# Fitting a nanobody to a PTS EIIA domain

How does a binder cover exposed hydrophobic side chains when charged groups lie all around them? Burying nonpolar surface is favorable, but taking water away from a charge is costly unless a polar partner replaces it. This is the problem at a site on the PTS EIIA type-2 domain-containing protein from Silvanigrellaceae.

Target sequence: MTIQIIRNLIKNQSASLFLESDSKENILKEIAEKISVSKKNHDKVEIFTGLKERETKASTGVEFGIAIPHTFISKINETELFLFLSKKGVEFDSFDHEPTKLFFVILSPKYPKTPKISKLNIMANICRSMRIETLRKRILSANNLEEILLYLENS

Starting nanobody: QVQLVESGGGMVQPGGSLRLSCAASGFAFADFATSWVRRAPGKGPEWVSTISQLTGRKSYADSVKGRFTISRDNAKNTLYLQMNSLKPEDTALYYCATGFGMMPEGLDHWGQGTQVTVSS

Structures and outcomes alike are computed, so every statement about binding is a prediction from a modelled interface. Residues are numbered sequentially along each chain, without an antibody numbering scheme. Each candidate is compared with the template, the best design so far. All mutations are in the binder, whose recognition loops are CDR1, CDR2 and CDR3.

## Ala30→Glu, Asp31→Trp, Phe100→Leu

What happens with glutamate at 30, tryptophan at 31 and leucine at 100? The candidate ranks worse. Trp31 still lies against target Ala124 and Arg128, but cannot form Asp31's salt bridges to target Arg128 and Arg131. In CDR3, leucine loses the phenyl ring's contacts with target Val62 and Met123. Either loss could contribute.

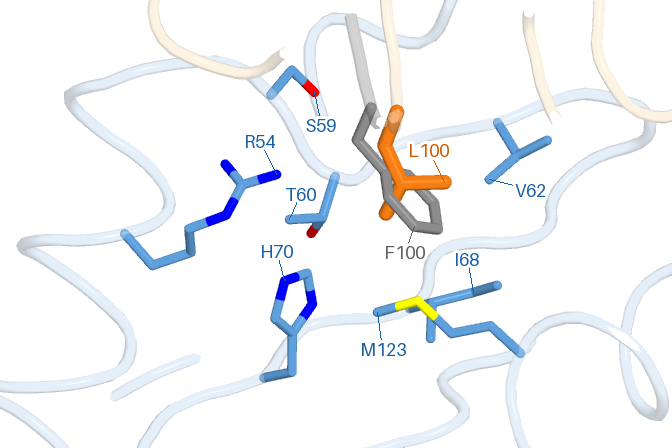
Phe100→Leu beside target Thr60, Ile68 and His70, with the old side chain gray, the new one orange and target residues blue. Dashes in these pictures mark polar contacts in a single prediction; the text counts only contacts that most of the models share.

## Ala30→Ser, Gly106→Leu

How do serine at 30 and leucine at 106 fare? They rank far worse, and no reliable binding pose emerges. In the template, Gly106 of CDR3 just grazes target Arg54 and Ala58. Leucine may crowd that spot or distort the loop.

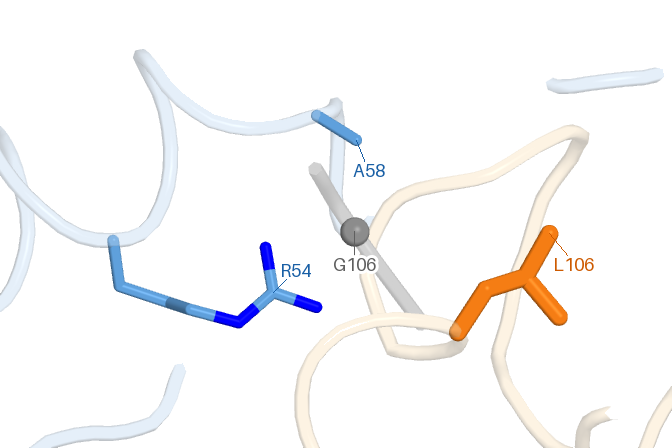
Gly106→Leu, overlaid on the template's pose near target Arg54 and Ala58.

## Asp31→Arg, Gln53→Ala, Arg57→Lys

What follows from arginine at 31, alanine at 53 and lysine at 57? The set is predicted to be very harmful, leaving the binder's placement uncertain. Arg31 would put a positive charge beside target Arg128 and Arg131, plausibly turning attraction into repulsion. Ala53 also removes most of a CDR2 side chain that rests on target Val62 and Cys127.

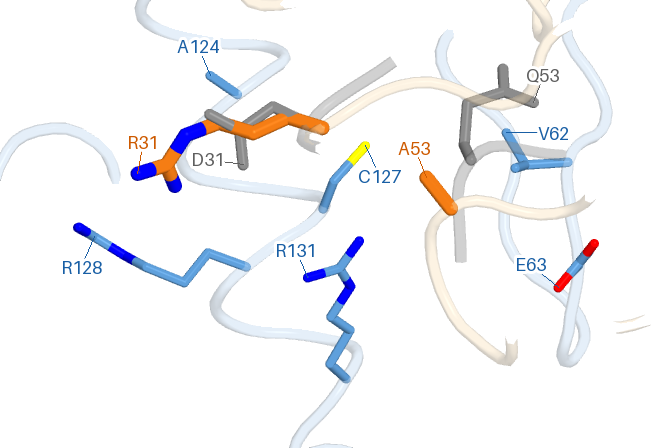
Asp31→Arg and Gln53→Ala with target Val62, Cys127, Arg128 and Arg131.

## Gln53→Glu, Thr55→Met, Phe100→Leu

Where do glutamate at 53, methionine at 55 and leucine at 100 leave the design? It ranks far worse and has no dependable pose. Methionine lacks the hydroxyl that Thr55 offers target Glu63, and Glu53 would bring a negative charge near that same acid. Both are plausible costs.

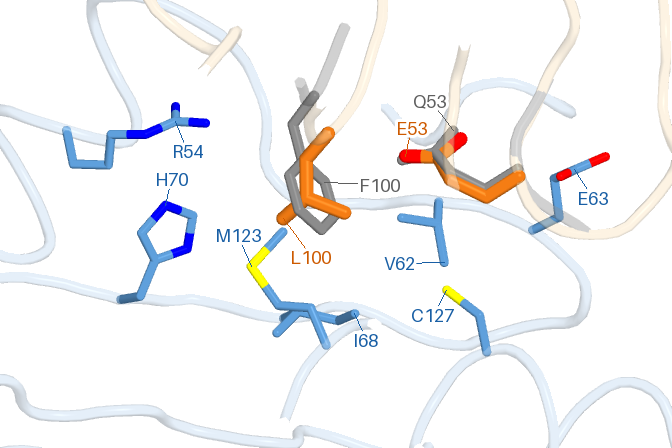
Phe100→Leu and Gln53→Glu with target Val62, Glu63, Ile68 and Cys127.

## Arg57→Ala, Phe100→Asn, Met102→Trp

What is the effect of alanine at 57, asparagine at 100 and tryptophan at 102? The combination is predicted to be harmless, ranking about the same, and the template stays.

Asn100 gives up some nonpolar contact but hydrogen-bonds to the backbone of target Ile68 and, through its own backbone, to target Arg54. Ala57 mostly lets go of target Phe95, while Trp102 and binder Ser59 lie against that ring. Gains and losses may cancel.

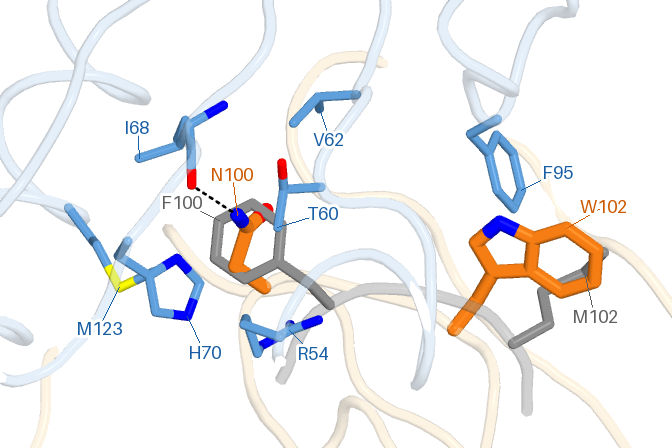
Phe100→Asn and Met102→Trp with target Arg54, Ile68, His70 and Phe95.

## Ala30→Arg, Phe100→Leu, Met103→Ser

How does a candidate with arginine at 30, leucine at 100 and serine at 103 compare? It ranks far better and becomes the template.

Met103 has no stable partner, whereas Ser103 hydrogen-bonds to the backbone of target Lys57 and touches target Ala58. Leu100's backbone bonds to target Arg54, and Arg30 lies along target Arg131 despite their like charges. In CDR2, Arg57 gains a salt bridge to target Glu63, although backbone bonds to that acid disappear. Serine may anchor CDR3, but its share of the gain is not isolated.

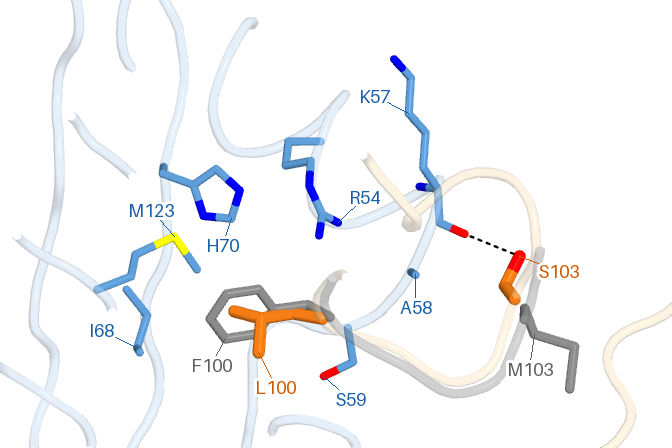
Phe100→Leu and Met103→Ser with target Arg54, Lys57, Ala58 and Ile68.

## Arg30→Thr, Asp31→Gly, Gly101→Lys

What do threonine at 30, glycine at 31 and lysine at 101 do? Together they are predicted to be very harmful. Gly31 forfeits the salt bridges to target Arg128 and Arg131, and binder Arg57 loses its bridge to target Glu63. New hydrogen bonds, from Thr30's backbone to target Arg131 and from Lys101 to the backbone of target Asp93, apparently cannot compensate.

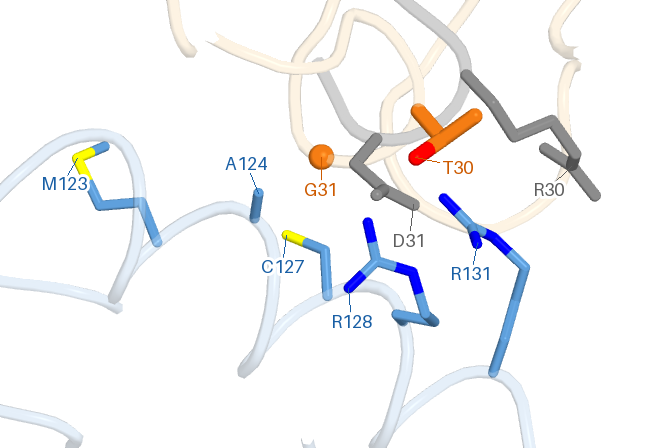
Asp31→Gly and Arg30→Thr with target Ala124, Arg128 and Arg131.

## Ser52→Asn, Leu100→Ile, Asp108→Asn

Does the ranking move with asparagines at 52 and 108 and isoleucine at 100? It becomes far worse, and the complex cannot be modelled with confidence. Ser52 bonds to target Glu63 while touching target Phe95, a space that may be tight for asparagine. Isoleucine branches closer to the backbone than leucine, and Asn108 removes a charge near target Lys119, so the cause remains open.

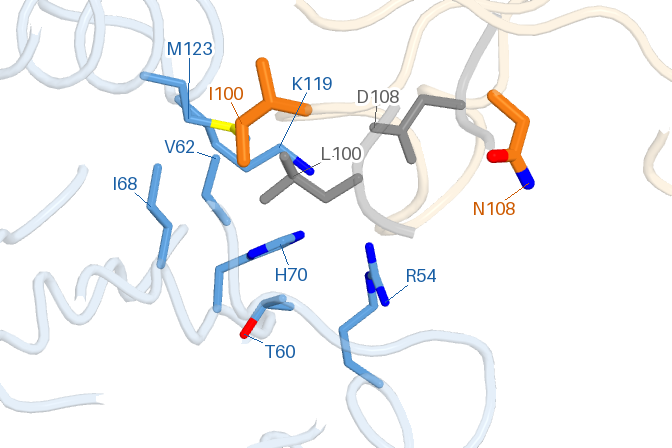
Leu100→Ile and Asp108→Asn, overlaid on the template's pose near target Ile68, Lys119 and Met123.

## Arg30→Ile, Met102→Arg, Glu105→Gln

What comes of isoleucine at 30, arginine at 102 and glutamine at 105? These mutations are predicted to be helpful, and all three enter the template.

Arg102 keeps methionine's contact with target Phe95 and adds a salt bridge to target Asp93, plus a hydrogen bond to its backbone. A long chain with a charged tip seems suited to a ring beside an acid. Ile30 meets target Arg131 without charge repulsion and bonds to it through the backbone. Gln105 stays against target Lys57.

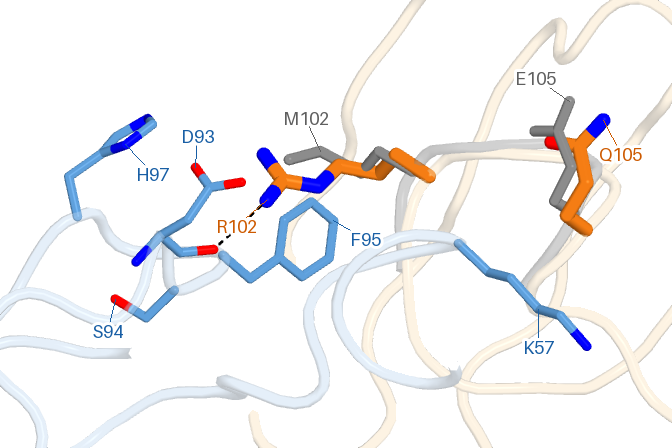
Met102→Arg and Glu105→Gln with target Lys57, Asp93 and Phe95.

## Leu54→Gly, Gly106→His

How does the design respond to glycine at 54 and histidine at 106? It ranks far worse, with no trustworthy pose. Binder Leu54 fills a largely nonpolar patch formed by target Val62, Glu63, Phe64, Cys127 and Met130, which glycine would leave empty. Histidine may also disturb the bond that Gly106's backbone makes to target Arg54 in this template.

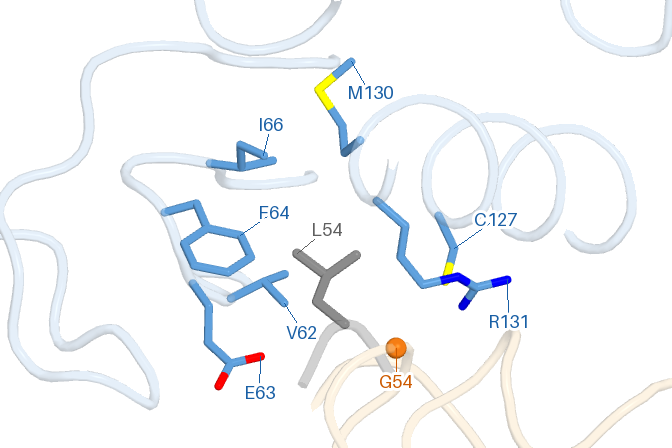
Leu54→Gly, overlaid on the template's pose near target Val62, Phe64, Cys127 and Met130.

## Ile51→Met, Ser103→Val

What about methionine at 51 with valine at 103? The pair is predicted to be very harmful. Valine touches target Ala58 but has no hydroxyl for the backbone of target Lys57, and binder Arg57 loses its salt bridge to target Glu63. This supports a role for serine, although position 51, which has no lasting target contact in either form, could act indirectly.

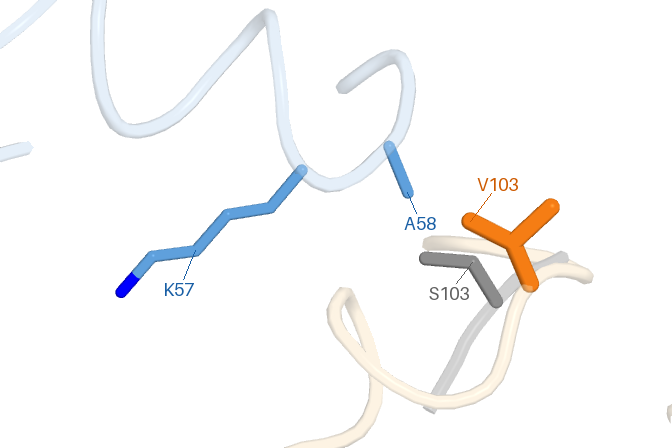
Ser103→Val with target Lys57 and Ala58.

## Lys58→Arg, Gly106→Gln

Where does a candidate with arginine at 58 and glutamine at 106 rank? It ranks far worse than the template. Binder position 58 has little target contact to lose. Gln106 reaches target Ala58, but binder Arg57 loses its bridge to target Glu63, and Arg102 its bond to the backbone of target Asp93. A side chain at 106 may shift how the binder sits.

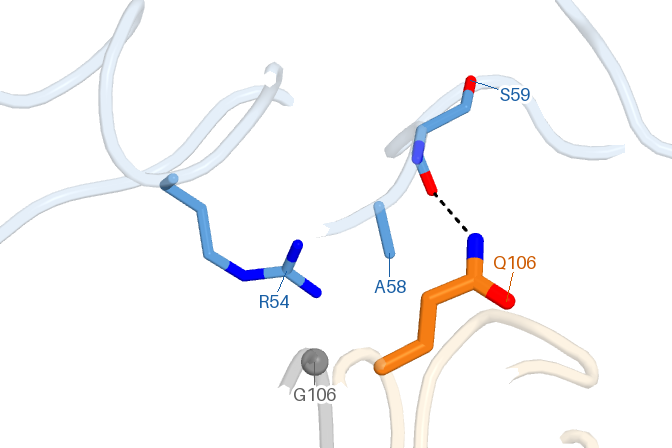
Gly106→Gln with target Arg54, Ala58 and Ser59.

## Ile30→Asp, Gly106→Leu

What changes with aspartate at 30 and leucine at 106? The prediction is that they are very harmful. Asp30 keeps the backbone bond to target Arg131 but loses the side-chain contact and forms no salt bridge. Binder positions 100 and 106 both lose their backbone bonds to target Arg54, suggesting that CDR3 needs glycine to approach closely.

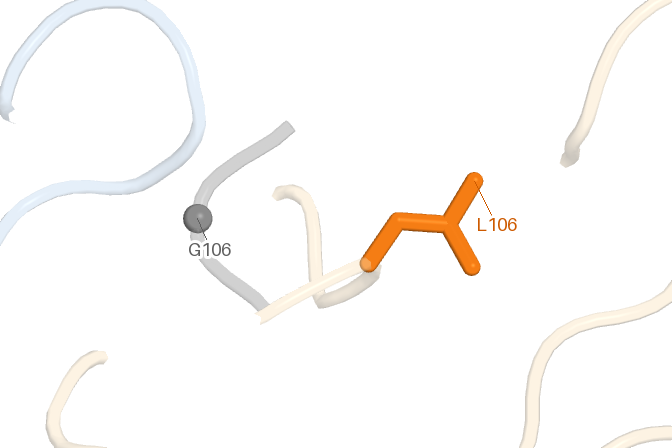
Gly106→Leu, with the template laid onto the candidate's pose and no target residue near enough to draw.

## Thr50→Val, Leu54→Arg, Gly106→Leu

How do valine at 50, arginine at 54 and leucine at 106 perform together? They rank far worse and yield no convincing pose. The new arginine would carry a charge into leucine's nonpolar patch, near target Arg131, and Val50 removes a hydroxyl beside target Phe95. Leu106 appears in other poorly ranked candidates, so neither CDR2 mutation can be singled out.

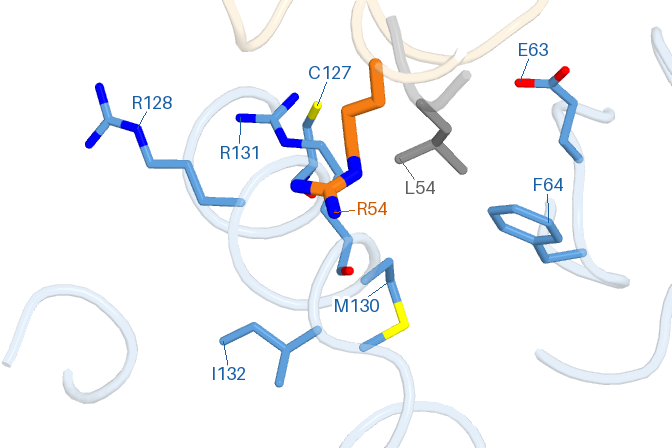
Leu54→Arg, overlaid on the template's pose near target Phe64, Cys127, Met130 and Arg131.

## Thr55→Ser, Arg102→Gly, Pro104→Val

What results from serine at 55, glycine at 102 and valine at 104? This candidate ranks far worse. Ser55 preserves the hydrogen bonds to target Glu63, but Gly102 abandons target Asp93 and Phe95, a likelier cost. Position 104 stays clear of the target, though losing proline may loosen CDR3.

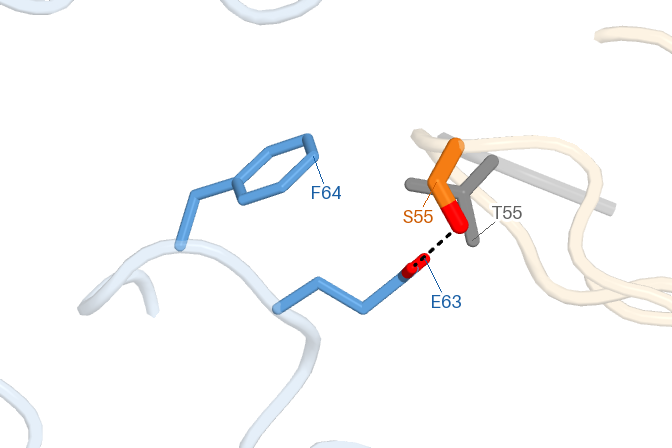
Thr55→Ser with target Glu63 and Phe64.

## Phe32→Tyr, Ser52→Gly, Gly101→Ala

How do tyrosine at 32, glycine at 52 and alanine at 101 add up? Their combined effect is predicted to be very harmful. Tyr32 gains a hydrogen bond to the backbone of target Leu120, while Ala101 only brushes target Ala58. Gly52 loses the bond to target Glu63 and most contact with target Phe95, which may outweigh that gain.

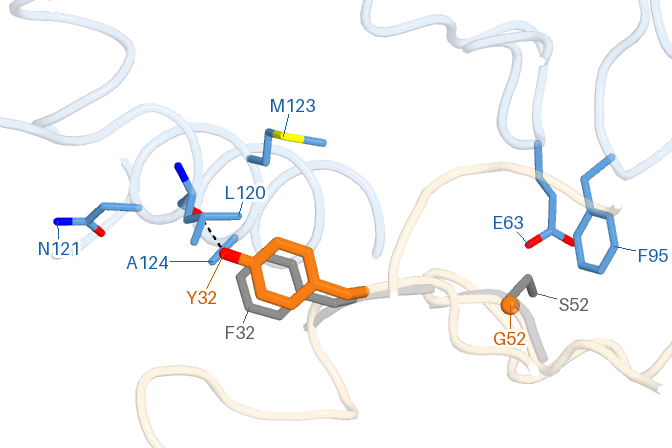
Phe32→Tyr and Ser52→Gly with target Glu63, Phe95, Leu120 and Ala124.

## Ile30→Arg, Leu100→Phe

What happens when arginine returns to 30 and phenylalanine to 100? The candidate ranks better, and both mutations are kept.

Phe100 retains leucine's contacts with target Thr60, Ile68 and Met123 and adds target Val62 and His70, while binder Phe32 also reaches Met123. Fuller packing may outweigh the lost backbone bonds to target Arg54 and Asp93, and the like charges of Arg30 and target Arg131. The reverse of each mutation also occurs in an improved candidate, so neither is shown to help alone.

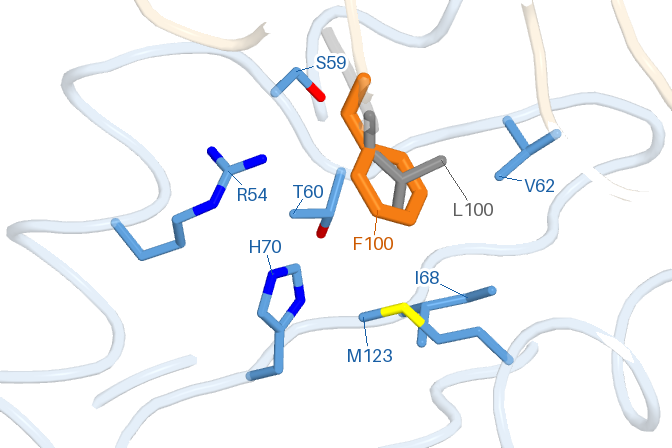
Leu100→Phe with target Thr60, Val62, Ile68, His70 and Met123.

## Ala30→Arg, Met102→Arg, Met103→Ser, Glu105→Gln

That last template is the best design overall. It differs from the start by these four mutations, ranks far better and has a confidently predicted interface.

Final nanobody: QVQLVESGGGMVQPGGSLRLSCAASGFAFRDFATSWVRRAPGKGPEWVSTISQLTGRKSYADSVKGRFTISRDNAKNTLYLQMNSLKPEDTALYYCATGFGRSPQGLDHWGQGTQVTVSS

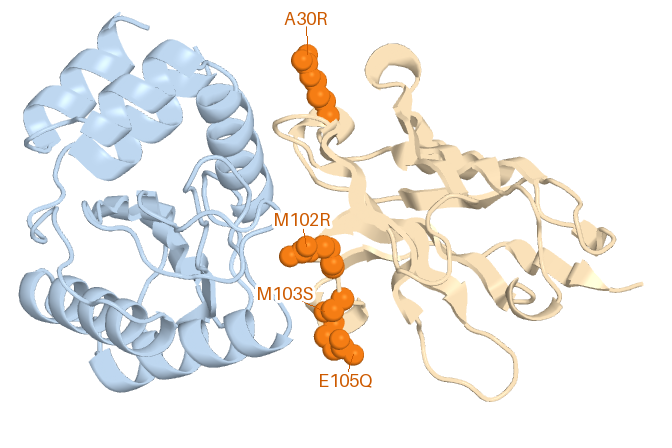
The whole final complex, with the target pale blue, the binder pale orange and side chains that differ from the start as orange spheres.

## What does this target want from a binder?

Because the mutations come in groups, preferences at single positions are inferences. In CDR1, the predictions favor aspartate at 31, facing target Arg128 and Arg131, and Phe32 against target Leu120, Met123 and Ala124. Position 30 accommodates arginine or isoleucine, both of which lie against target Arg131.

In CDR2, they favor small hydroxyl side chains at 52 and 55 for target Glu63, with Gln53 and a hydrophobic Leu54 over the patch around target Cys127. Binder Thr50, Arg57 and Ser59 help enclose target Phe95.

In CDR3, the leading designs have phenylalanine or leucine at 100, although asparagine is tolerated in one combination. The predictions also favor arginine at 102 against target Phe95, serine at 103 for the backbone of target Lys57, and glycine at 106.

The predictions argue against removing the acid at 31, resizing Ser52, putting glycine or a charge at 54, losing the hydroxyl at 103 or adding bulk at 106.